Researcher: The binder covers a patch of strands and loops on pyrrolidone-carboxylate peptidase from Coprothermobacter proteolyticus.

The target's sequence is MSRILLTGFEPFGGEKVNPSELAVKQLEGKTIAGLEVVAGVLPVVTVKCIDEAVKLIEKYEPVAVLNVGQAGGRVELSIEKVAINVKDYRIPDNEGNQIRYAPVVEGGPDAYFATIPVEKIADSLVEKVIPASVSYTAGTYCCNEVFYGVSHYLRNNKPGVLNGFIHIPFILEQAAGAKPPRASMPLEVIVKGLEIAVEVVAEGLEK

The starting design, a helical 63-residue minibinder, is NYTEEEKEAILRKSVDLYHDWDDLAQKGPFTPEAIEAKARHDALMREILDPKSPLYKAFIGNQ

Modeller: Every structure and binding effect here is inferred by computation, not observed.

Researcher: The first step changes the binder's L to H at position 11 and L to K at position 49. What happens?

Modeller: It comes out far behind in the prediction, so the start remains the working design. Originally, first-helix L11 touches target I84 and V86, and second-helix L49 touches target V82, F113 and Y136. The variant cannot be placed reliably, probably because polar replacements suit these hydrophobic patches poorly.

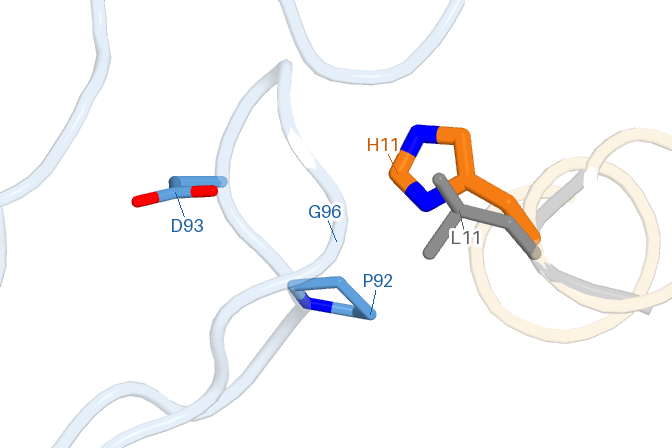
L to H at position 11, with the old binder overlaid on the new pose, shows the old side chain gray, the new orange, and target P92, D93 and G96 blue. Only one of the repeated predictions is pictured each time, with dashes for its possible hydrogen bonds; a bond that most other predictions lack is treated as absent in the text.

Researcher: And E to D at position 8, with F to M at position 59?

Modeller: Predicted affinity is higher, and both are kept. The shorter D8 loses a hydrogen bond to target Y101, third-helix M59 preserves contact with target D110, and binder K7 loses its salt bridge there. These contacts don't explain the gain.

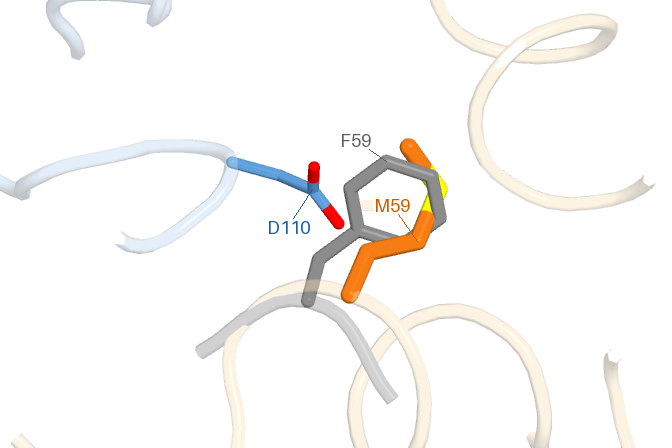
F to M at position 59, beside target D110.

Researcher: S to M at position 14, with M to F at position 59?

Modeller: Predicted affinity is lower, so neither stays. M14 rests against target I84, which serine only grazes, but binder L11, V15 and D42 lose contacts, possibly outweighing that addition.

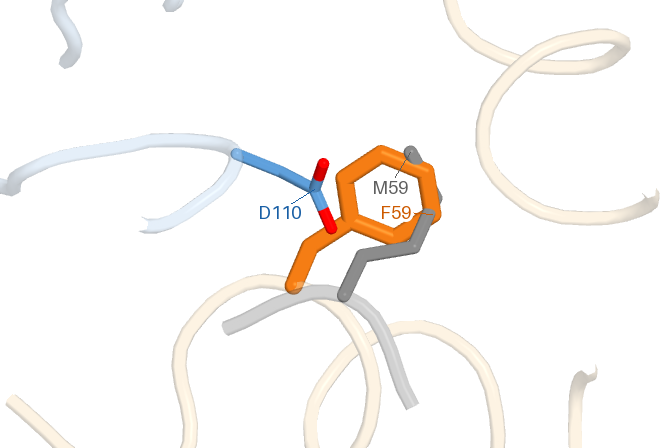
M to F at position 59, beside target D110.

Researcher: F to Y at position 30, R to L at position 46, and M to Y at position 59?

Modeller: The trio falls behind in the prediction and is dropped. Each keeps its target partner, respectively V75, Y136 and D110. Binder Q63 loses a hydrogen bond to target A111's backbone, but no single change can be blamed.

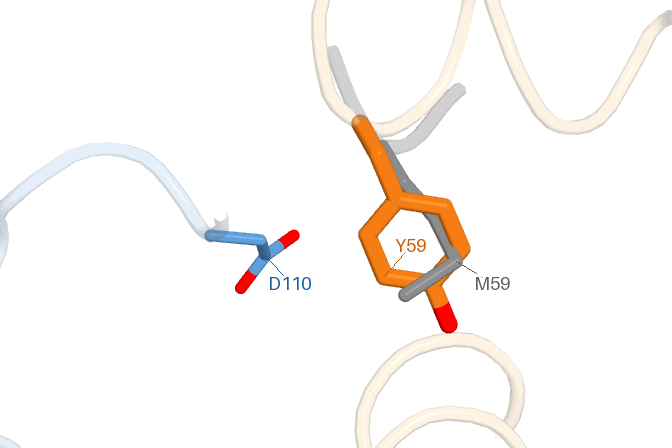
M to Y at position 59, beside target D110.

Researcher: L to S at position 11, with M to H at position 59?

Modeller: This lowers predicted affinity, and the working design stands. H59 hydrogen-bonds to target D110, but little S11 no longer reaches target I84 and V86, and binder I60 leaves target F113. The lost hydrophobic contact plausibly costs more than the bond returns.

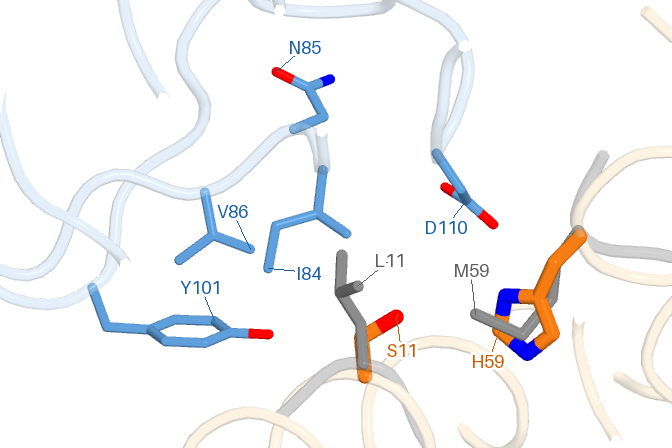
L to S at position 11 and M to H at position 59, with target I84, V86, Y101 and D110.

Researcher: In the first helix, Y to D at position 18 and A to K at position 25?

Modeller: The pair comes out ahead in the prediction and carries forward. Y18 lies across target T137, G139 and T140; D18 touches only T137 but hydrogen-bonds to it. Where alanine has no steady contact, the longer K25 reaches target G73 and R74 and hydrogen-bonds to target G72's backbone. Either new bond could help.

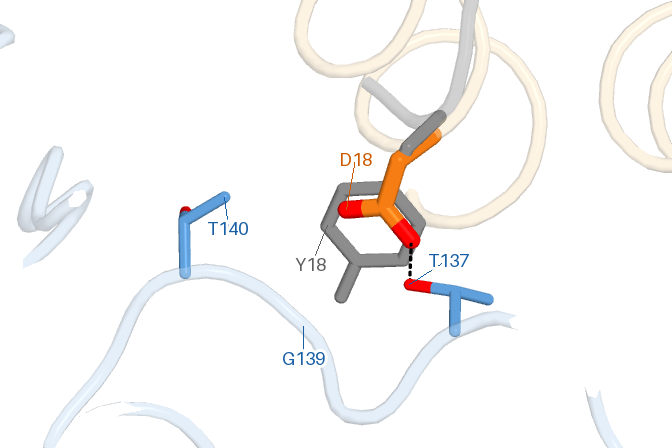
Y to D at position 18, with target T137, G139 and T140.

Researcher: What about R to L at position 46 alone?

Modeller: Predicted affinity is slightly higher, so it stays. In the second helix, arginine only brushes target Y136, whereas leucine settles against it, probably offering the ring a better nonpolar surface.

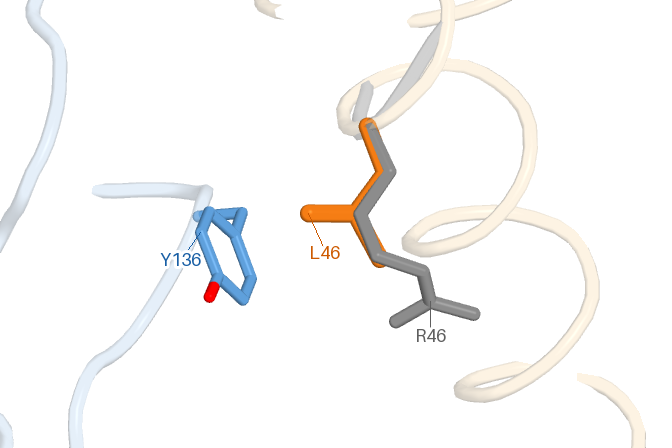
R to L at position 46, beside target Y136.

Researcher: F to I at position 30, with Y to F at position 56?

Modeller: That step comes out behind in the prediction and is discarded. The positions still touch target V75 and F113 respectively, but binder P29 loses contact with V75, so the binder's loop may fit less well.

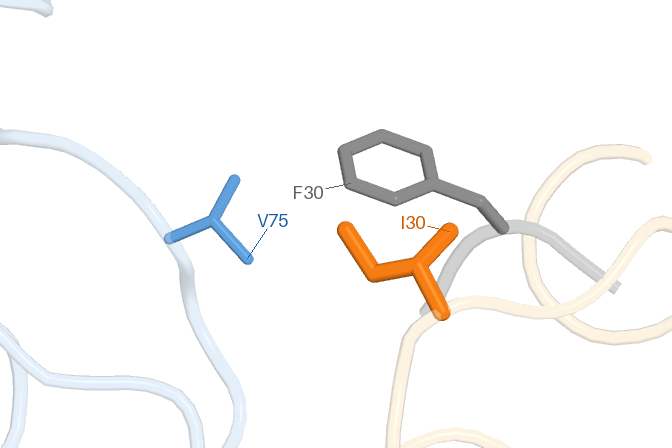
F to I at position 30, beside target V75.

Researcher: L to M at position 11, with I to M at position 60?

Modeller: Together they give higher predicted affinity and join the working design. M11 keeps target I84 and V86 and adds D110; M60 keeps target F113 and adds A111. Long, flexible methionine seems to extend coverage while staying hydrophobic.

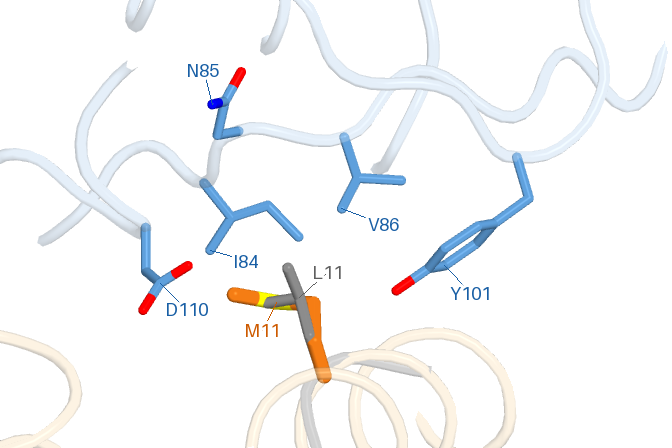
L to M at position 11, with target I84, V86, Y101 and D110.

Researcher: H to Q at position 19, with W to Y at position 21?

Modeller: Predicted affinity is far lower, so both are dropped. Q19 trades histidine's hydrogen bond to target T140 for bonds to target D88 and R90. W21 lies against target R74 and T137, while the smaller Y21 finds no steady partner. Losing that broad ring may matter, though neither change is isolated.

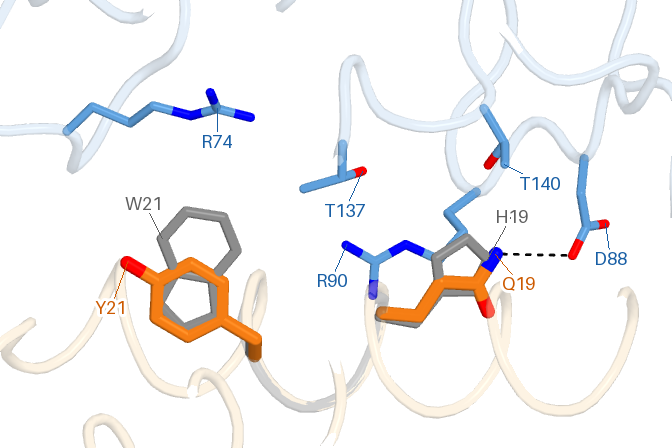
H to Q at position 19 and W to Y at position 21, with target R74, D88, R90, T137 and T140.

Researcher: W to S at position 21, with L to V at position 49?

Modeller: The prediction puts this behind the working design, which stands. V49 retains leucine's partners, but S21 loses tryptophan's, and binder D18 and K25 lose their hydrogen bonds. Tryptophan may help seat that stretch of helix.

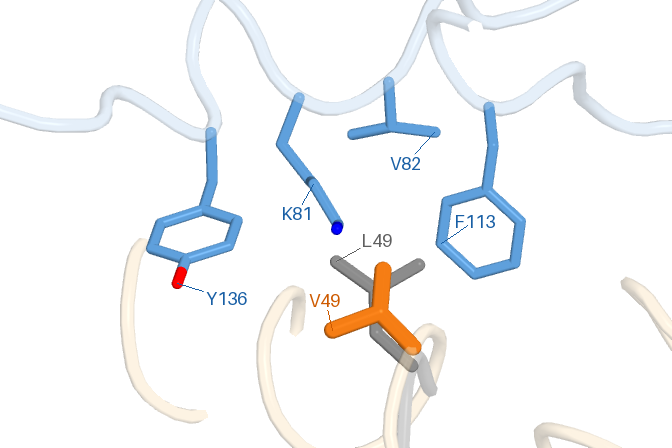
L to V at position 49, with target K81, V82, F113 and Y136.

Researcher: G to N at position 28, F to Y at position 30, and E to A at position 36?

Modeller: They come out slightly ahead in the prediction, and all are kept. Y30 touches target V75 as phenylalanine does, while the other positions have no steady target contact before or after. The small gain is unexplained.

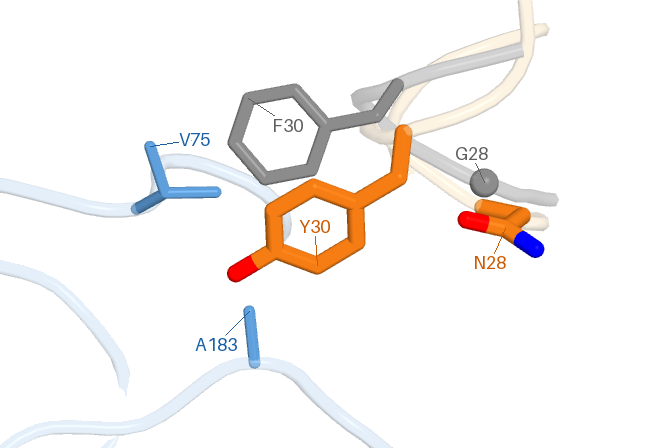
F to Y at position 30 and G to N at position 28, with target V75 and A183.

Researcher: D to W at position 22, P to N at position 29, and M to V at position 60?

Modeller: Predicted affinity is much lower, and none stays. W22 touches target R90 but cannot form aspartate's salt bridge. N29 exchanges target V75 for a hydrogen bond to target G73's backbone, and the shorter V60 loses target A111. Any of these losses could contribute.

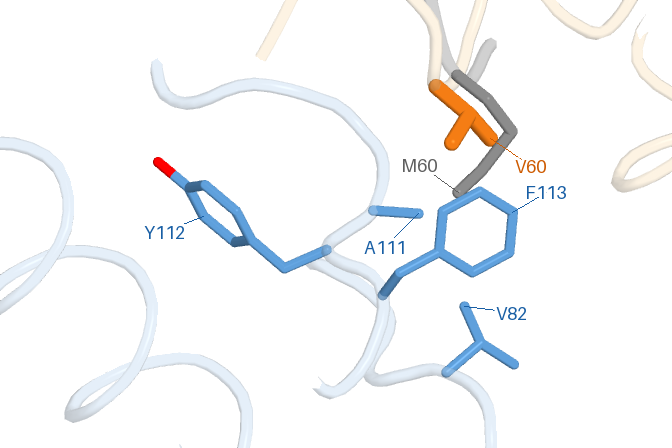
M to V at position 60, with target V82, A111, Y112 and F113.

Researcher: K to R at position 13?

Modeller: It comes out about level in the prediction, so K13 remains. Both side chains are positive and neither steadily contacts the target, which probably explains the tie.

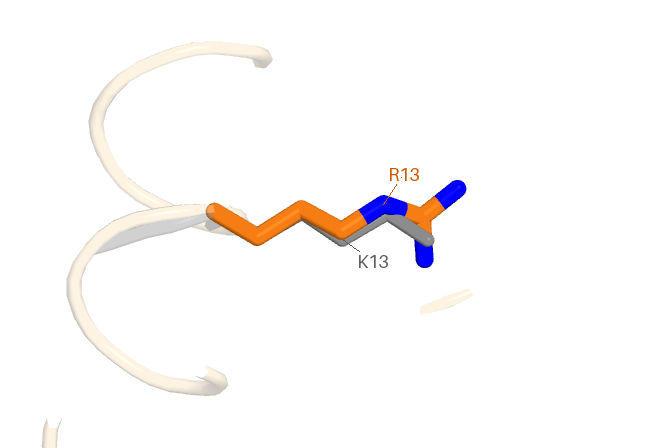
K to R at position 13, with no target residue near enough to draw.

Researcher: Which design leads overall?

Modeller: The working design completed by N28, Y30 and A36, whose predicted affinity is far higher than the start's. It also carries D8, M11, D18, K25, L46, M59 and M60.

Its sequence is NYTEEEKDAIMRKSVDLDHDWDDLKQKNPYTPEAIAAKARHDALMLEILDPKSPLYKAMMGNQ

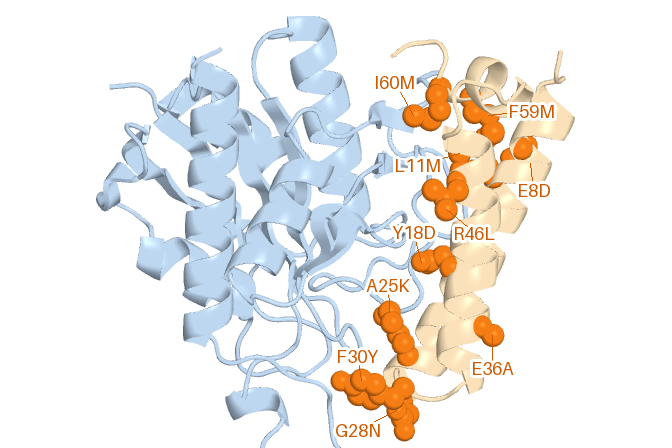
The final complex shows the target pale blue, the binder pale orange, and side chains that differ from the start as orange spheres.

Researcher: What does this target want from a binder?

Modeller: The predictions favor hydrophobic side chains at binder position 11, against target I84 and V86, and at positions 46, 49 and 60, across target Y136, V82 and F113. The leading combination has methionine at 11, 59 and 60 and leucine at 46 and 49.

Along the binder's first helix, they favor broad W21 against target R74 and T137, hydrogen bonding from binder D18, H19 and K25, and acidic positions 22 and 23 facing target R90. In the binder's loop, P29 and an aromatic at 30 cover target V75.

They disfavor polar residues at 11, smaller ones at 21, and combinations that charge position 49 or remove the acid at 22. Most changes come in groups, so these individual preferences remain inferences.